A binder for this site on an RNA polymerase sigma factor from the Bacteroidota/Chlorobiota group has a mixed surface to deal with. The target's helices expose oily side chains among acidic and basic ones, so a partner must cover the hydrophobic patches while leaving nearby charges either paired or in water.

Target sequence: MPAARERQLIVQVKEGSHEAFRELVELHMRKAYDLAYGFVHDHDDAEDIAQESFVKVFHSIRWFREEAEFGTWLHRIVTNFSLDRLKQRKRNSARQVRMENPQITQVATNPGGLETIDLAAHVERALHELPTIQRAVVILRHIDGLSTRAVSEILQCSEGTVKTHLHRGLKRMRSLLKHVKESRA

Starting design, a 63-residue minibinder with four helices: MKVDELFDSPEGVKEAKEIIREVLRELKSDPDGIKKETSKKHPKSAIEIYDQLVNGNEEELLK

Predicted starting complex, target first:
């Protein structure tokens, strides 16, 4: 991506060009959608988050510095809306809204039939047991593949804090997944 | 003239929202943008995380 072209689009959007805004959205919509989906695993929620994110971009872009990285700024916006959506799900459920999640992610045959374990479902369940910030760090680092520095910029915390959240999150996941291994023995 | 007000005006916000919806609609109609392919990526990464945690390789995940 030519940084000079994107910077020119941002300047044009600040000058009121809706055609420039459309092009900026076209360049980044797929990424925004994919990032949101990585957090919420729901296509309708990911669509809503992507839309809300670009509405926020429109409202806020006049304060964005053209020299800064637009993609990082958008990542932060999308992450914040995604985390807010996850918090809303948690508050809205007297029990967690999970009656359909394992079924949807699998739709799968049950080849073992007896006590067959879907490892992906167990990891996803373990992820959902993490505090929101630890879950975000694990997702951004290992599902989205971002560096520690990139995650620190997105979450607006130190790299040391990212490493601490990652360590704690992985330790808790290992503890939760240890029971899965033992029950399969 | 008052371009700053565009970003908060009802008319400016409505047009921006329409643009955003149109772009998202185009993405959904694109076969390469199929949302179901995106949903399959997480299970593969989750299995890799499980393998490394269970096999005692959590140090690799911390790098």
């Amino acid at each position: 991506m030519p940084a000079a072209r994107e910077r020119q689009l941002i300047v044009q959007v600040k000058e009121g060009s809706h055609e420039a805004f459309r092009e900026l959205v076209e360049l980044h919509m797929r990424k925004a959608y994919d990032l949101a989906y990585g957090f919420v695993h729901d296509h309708d929620d990911a669509e809503d988050i992507a839309q809300e994110s670009f509405v926020k971009v429109f409202h806020s872009i006049r304060w964005f510095r053209e020299e800064a990285e637009f993609g990082t700024w958008l990542h932060r916006i999308v992450t914040n809306f995604s985390l807010d959506r996850l918090k809303q799900r948690k508050r809205n459920s007297a029990r967690q809204v999970r009656m359909e999640n394992p079924q949807i992610t699998q739709v799968a045959t049950n080849p073992g039939g007896l006590e067959t374990i879907d490892l992906a479902a167990h990891v996803e369940r373990a992820l959902h047991e993490l505090p929101t910030i630890q879950r975000a760090v694990v997702i951004l680092r290992h599902i989205d593949g971002l560096s520690t520095r990139a995650v620190s910029e997105i979450l607006q915390c130190s790299e040391g804090t990212v490493k601490t959240h990652l360590h704690r999150g992985l330790k808790r996941m290992r503890s939760l997944l240890k029971h899965v291994k033992e029950s399969r023995a | 003239m008052k371009v700053d007000e565009l970003f908060d005006s009802p008319e400016g916000v409505k047009e921006a929202k329409e643009i955003i919806r149109e772009v998202l609609r185009e993405l959904k109609s694109d076969p390469d943008g199929i949302k179901k392919e995106t949903s399959k990526k997480h299970p593969k990464s989750a299995i890799e995380i499980y393998d490394q945690l269970v096999n005692g390789n959590e140090e690799e995940l911390l790098k």

The structures and binding effects described here were all predicted by computer, not measured. Each mutant added several swaps to the running best, so no outcome can be pinned firmly on one swap. Swaps always refer to the binder, and target residues are marked as such.

The first mutant, H42N/P43R/L62Y, ranked better than the start. Proline 43 had only grazed target A120, whereas arginine rested against it and formed a salt bridge with target D118. Position 42 traded target I143 for Y37 and H41, and tyrosine 62 stayed against target H167 and L170 while giving up L166. The new charge pair and the removal of a proline from helix 3 are plausible reasons for the gain. All three swaps were carried forward.

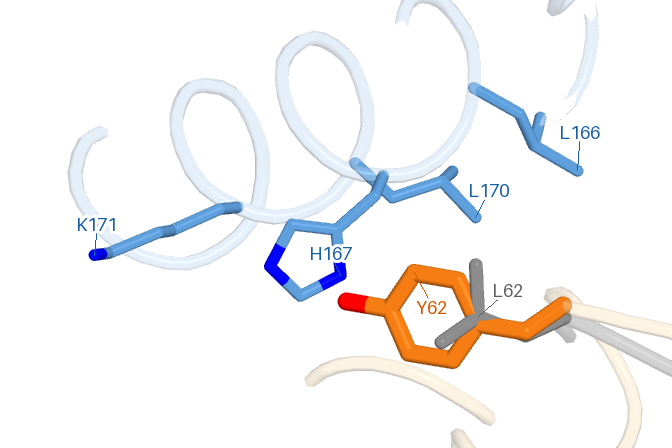
L62Y beside target L166, H167, L170 and K171, with the old side chain in gray, the new one in orange and target residues in blue. Throughout, dashed lines are the polar contacts of just the one model drawn; the text follows the consensus of the predictions, so the two can differ.

A16K/R43Y/K63F was predicted to bind far worse. Alanine 16 had fitted against target F21 and F58. Lysine found a hydrogen bond to target H18, but it put a long, charged side chain on that aromatic patch, probably at a cost. Tyrosine 43 exchanged the salt bridge to target D118 for a hydrogen bond to target N110, another likely loss. Position 63 kept its backbone hydrogen bond to target R141, and helix 1 lost some packing. The mutant was discarded.

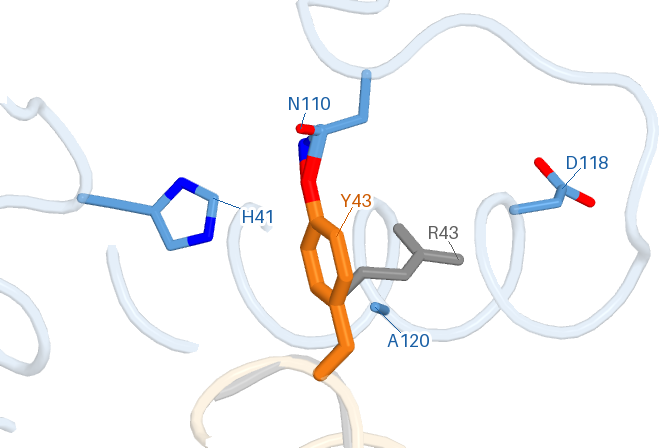
R43Y with target H41, N110, D118 and A120.

With F7H/A46V/L53S, the ranking hardly moved. Histidine 7 lost the phenylalanine's packing against target V13, I61 and R62, but hydrogen-bonded to the backbone of target V13. Serine 53 kept target M173, shed its packing with target L170 and R174, and had a backbone hydrogen bond to the latter. Valine 46 touched the same residues as alanine. New polar contacts may have offset the lost hydrophobic ones. The running best stayed as it was.

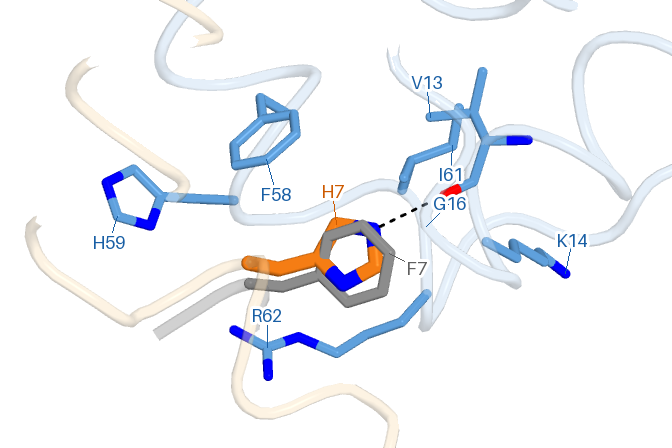
F7H among target V13, K14, F58, H59, I61 and R62.

K28Q/E37A/E58K was predicted to be neutral. Glutamine 28 replaced a salt bridge to target E47 with a hydrogen bond, and position 37 still only brushed target R30. Lysine 58 turned a salt bridge with target R174 into a meeting of like charges. That this was tolerated suggests these charge pairs contributed little, perhaps because water screened them. None of the swaps was kept.

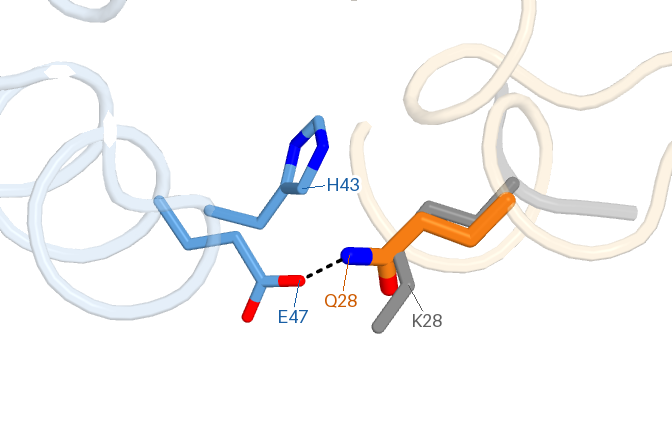
K28Q next to target H43 and E47.

D8E/E58Y/Y62F also ranked about level with the running best. The longer acid at position 8 preserved the salt bridge to target R62. Tyrosine 58 gave up its charge pairing, but lay against target L170 and R174 and hydrogen-bonded to the backbone of target K171. Phenylalanine 62 regained contact with target L166. These looked like even trades, and they were not adopted.

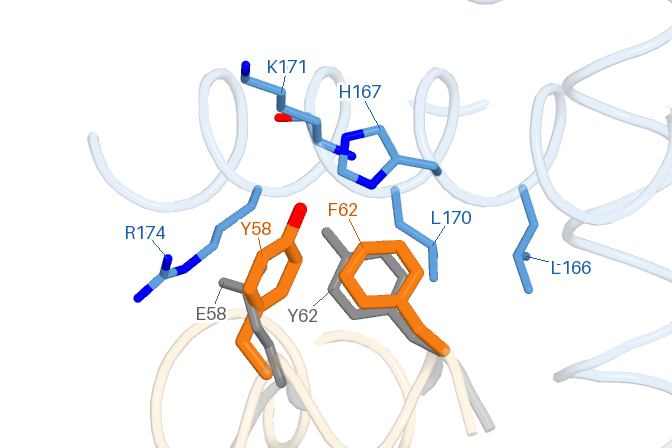
Y62F and E58Y alongside target L166, H167, L170, K171 and R174.

With K35Y/E37Q/A46L, the modelled interface improved. Lysine 35 had touched target H43, and tyrosine added packing against target Y33 and a hydrogen bond to target E47. Glutamine 37 turned a glancing contact with target R30 into a hydrogen bond. Leucine 46 brought more hydrocarbon to target A120 and V123, while the binder's I47 and I49 gained contacts on that same patch. Fuller packing there, the new hydrogen bonds, or both could explain the result. This became the running best.

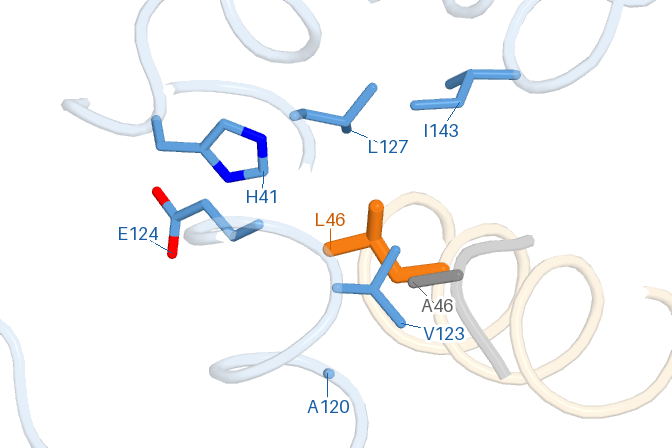
A46L surrounded by target H41, A120, V123, E124, L127 and I143.

K17R/Y35E/S45A was predicted to bind better. Arginine 17 kept the lysine's contact with target V55 and added a salt bridge to target E52. Alanine 45, like serine, sat against target I143, but it is less polar and favors a helix. Glutamate 35 looked less comfortable, losing target Y33 and placing its negative charge near target E47. The other swaps may have outweighed that cost, though the contacts cannot settle it. All three passed into the running best.

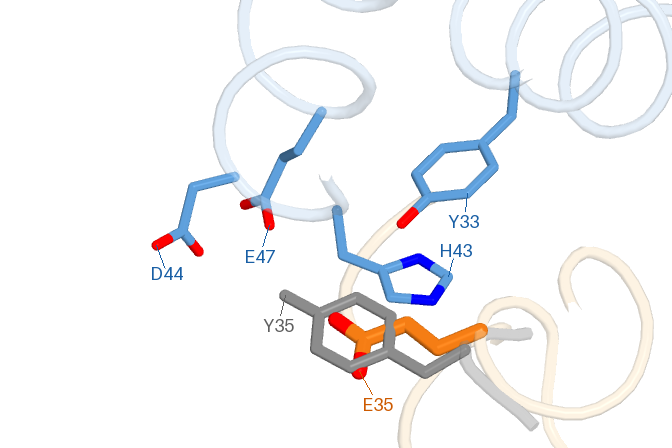
Y35E near target Y33, H43, D44 and E47.

L6Y/V54F/N55E left predicted binding essentially unchanged. Valine 54 had touched only target L177, whereas phenylalanine also reached target R174, K178 and K181. Tyrosine 6 gained a hydrogen bond to target H18 but lost target G16, and glutamate 55 scarcely reached target K181. Meanwhile the binder's Y50 came away from target L177, so the larger ring at 54 may have mostly redistributed the packing. The mutant was set aside.

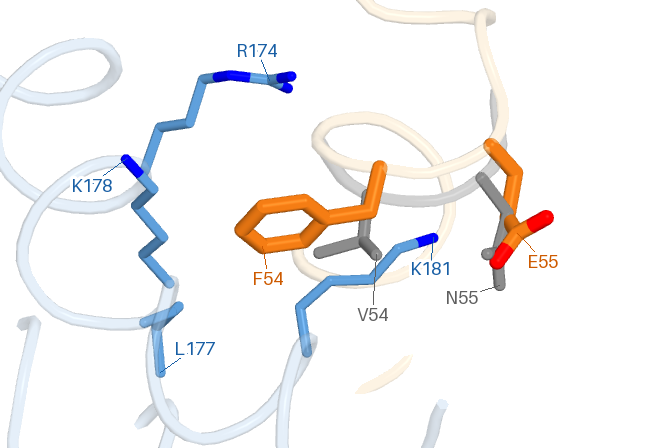
V54F and N55E with target R174, L177, K178 and K181.

E35Y/L53M/V54F ranked no better and no worse. Tyrosine 35 removed the like-charge pairing and recovered its contacts with target Y33 and E47, and phenylalanine 54 again spread along the target helix. However, methionine 53 and the binder's L61 both lost target L170, and the binder's I49 lost target V123. Gains and losses may have cancelled, and the running best stood.

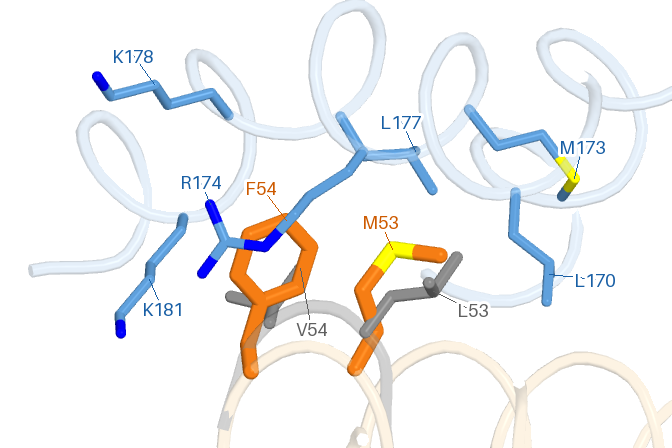
L53M and V54F beside target L170, M173, R174, L177, K178 and K181.

I19T/E35Y/V54F was predicted to be harmless but no help. Threonine 19 stayed against target F21 and R22, replacing the isoleucine's packing on target H18 with a hydrogen bond. The aromatic residues at 35 and 54 made much the same contacts as before, while some packing slipped elsewhere. In neither setting had this pair brought a net gain, and the swaps were dropped.

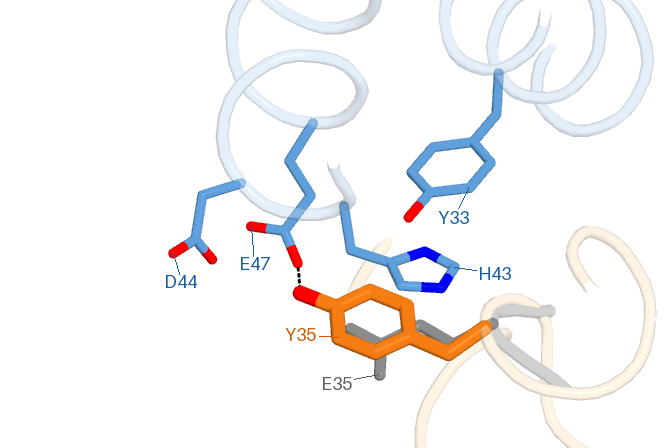
E35Y with target Y33, H43, D44 and E47.

With R17K/I19V/L53F, the modelled interface held steady. Lysine 17 lost the salt bridge to target E52, and valine 19 no longer reached target H18. Phenylalanine 53 retained target L170, M173 and R174 and added target L177. Either this extra packing compensated, or the salt bridge mattered less than the earlier gain had suggested. The running best was retained.

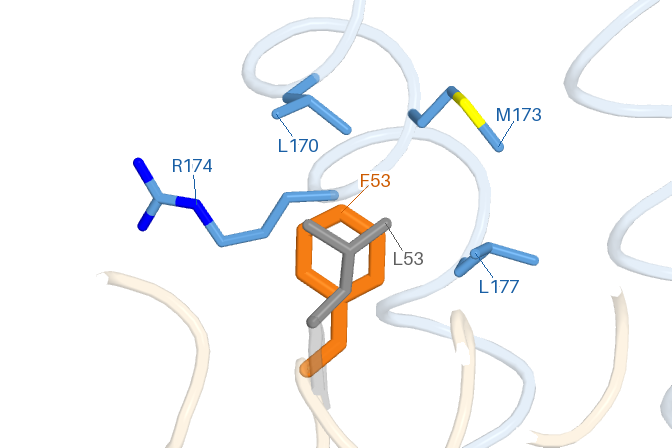
L53F among target L170, M173, R174 and L177.

K28R/E58W/E60Q was predicted neither to stabilize nor to destabilize the complex. Arginine 28 paired with target E47 as lysine had, and glutamine 60 lost a marginal contact with target H142. Tryptophan 58 replaced a salt bridge with broad packing across target H167, L170, K171 and R174. Acidic, basic and aromatic residues had now all been tolerated at 58, suggesting a permissive position. Nothing was carried forward.

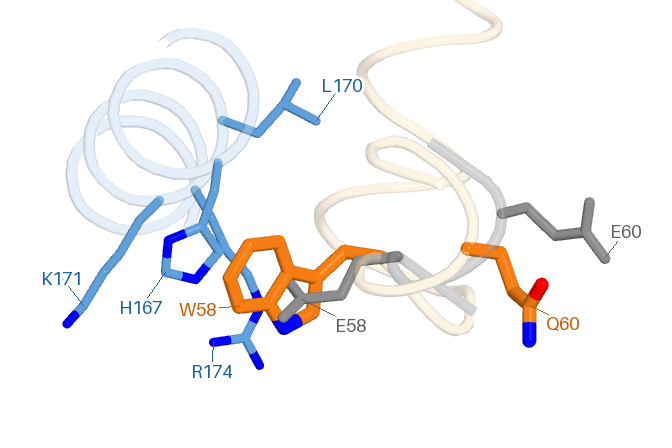
E58W and E60Q with target H167, L170, K171 and R174.

R17K/N42H/L46V ranked about the same as the running best. Position 17 again lost its bridge to target E52. Histidine 42 exchanged a hydrogen bond with target H41 for one with target E124, and added packing on target G38 and I143. Valine 46 still covered target A120, V123 and I143, so a smaller branched side chain seemed adequate in this combination. The swaps were not kept.

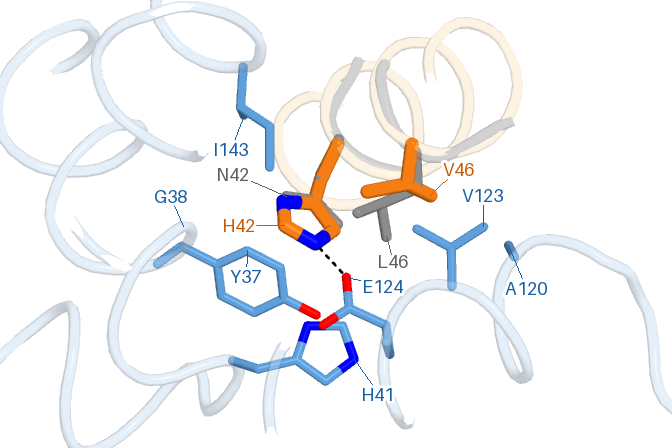
L46V and N42H amid target Y37, G38, H41, A120, V123, E124 and I143.

E15N/I20A/E26D made little difference to predicted binding. Isoleucine 20 had nestled among target F21, Q51, F54 and V55, of which alanine reached only Q51. Aspartate 26 withdrew from both an attraction to target R22 and a repulsion from the target's own E26, while asparagine 15 gained a hydrogen bond to target H18. The contacts do not readily explain why so much lost packing was tolerated. The running best was unchanged.

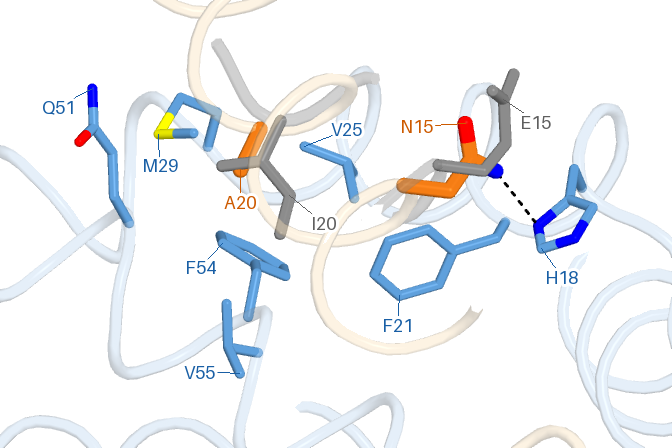
I20A and E15N near target H18, F21, Q51, F54 and V55.

Y50H/E58N/L61E was likewise predicted to be neutral. Histidine 50 preserved the tyrosine's contacts with target L119, V123 and L177. Helix 4, however, largely let go: position 58 lost target R174, position 61 lost target H142 and L170, and the binder's Y62 lost target H167 and L170. The binder's Q52 picked up a hydrogen bond to target H142, which may have helped, or helix 4 may simply have contributed little. These swaps were also left out.

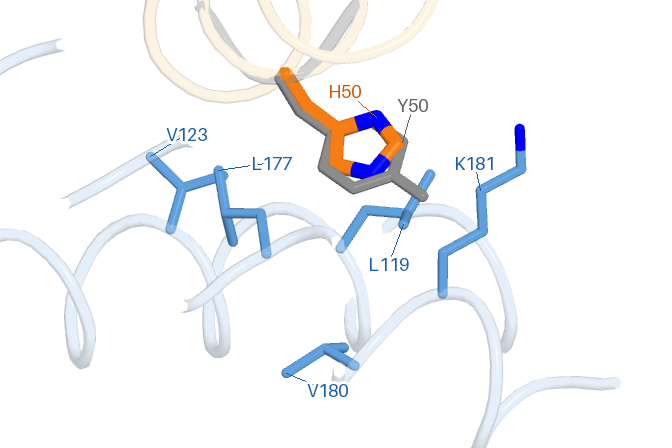
Y50H beside target L119, V123, L177, V180 and K181.

The best design overall was the seventh mutant, which differed from the start by K17R/K35E/E37Q/H42N/P43R/S45A/A46L/L62Y. It ranked far better than the starting design, and its interface was predicted with confidence.

Final sequence: MKVDELFDSPEGVKEAREIIREVLRELKSDPDGIEKQTSKKNRKALIEIYDQLVNGNEEELYK

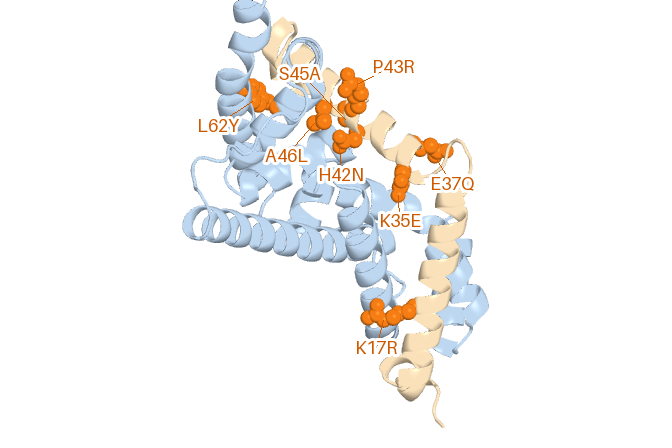
The whole final complex, with the target in pale blue, the binder in pale orange and the side chains that differ from the start as orange spheres.

For this target, the predictions favor a binder that covers two hydrophobic regions. The binder's F7, A16, I19 and I20 lay around target F21 and F58, while its L46, I49, Y50 and L53 followed the surface from target A120 and V123 toward M173 and L177. Most of the retained swaps fell in helix 3. There the favored combination is arginine at 43 facing target D118, alanine at 45 against target I143, a branched hydrophobic residue at 46, and hydrogen-bonding side chains at 37 and 42. Arginine at binder position 17 can pair with target E52, although mutants with lysine ranked similarly.

The predictions leave room for variety at binder positions 35, 53 and 54 and in helix 4, and even tolerated histidine at 7 and alanine at 20. Mutants with added aromatic bulk at 53, 54 or 58 showed no net benefit. What they most disfavor is the combination that put lysine at 16 against the target's aromatic patch and removed arginine at 43. Because those swaps came together, along with K63F, the cautious choice is to keep 16 small and nonpolar and 43 positively charged.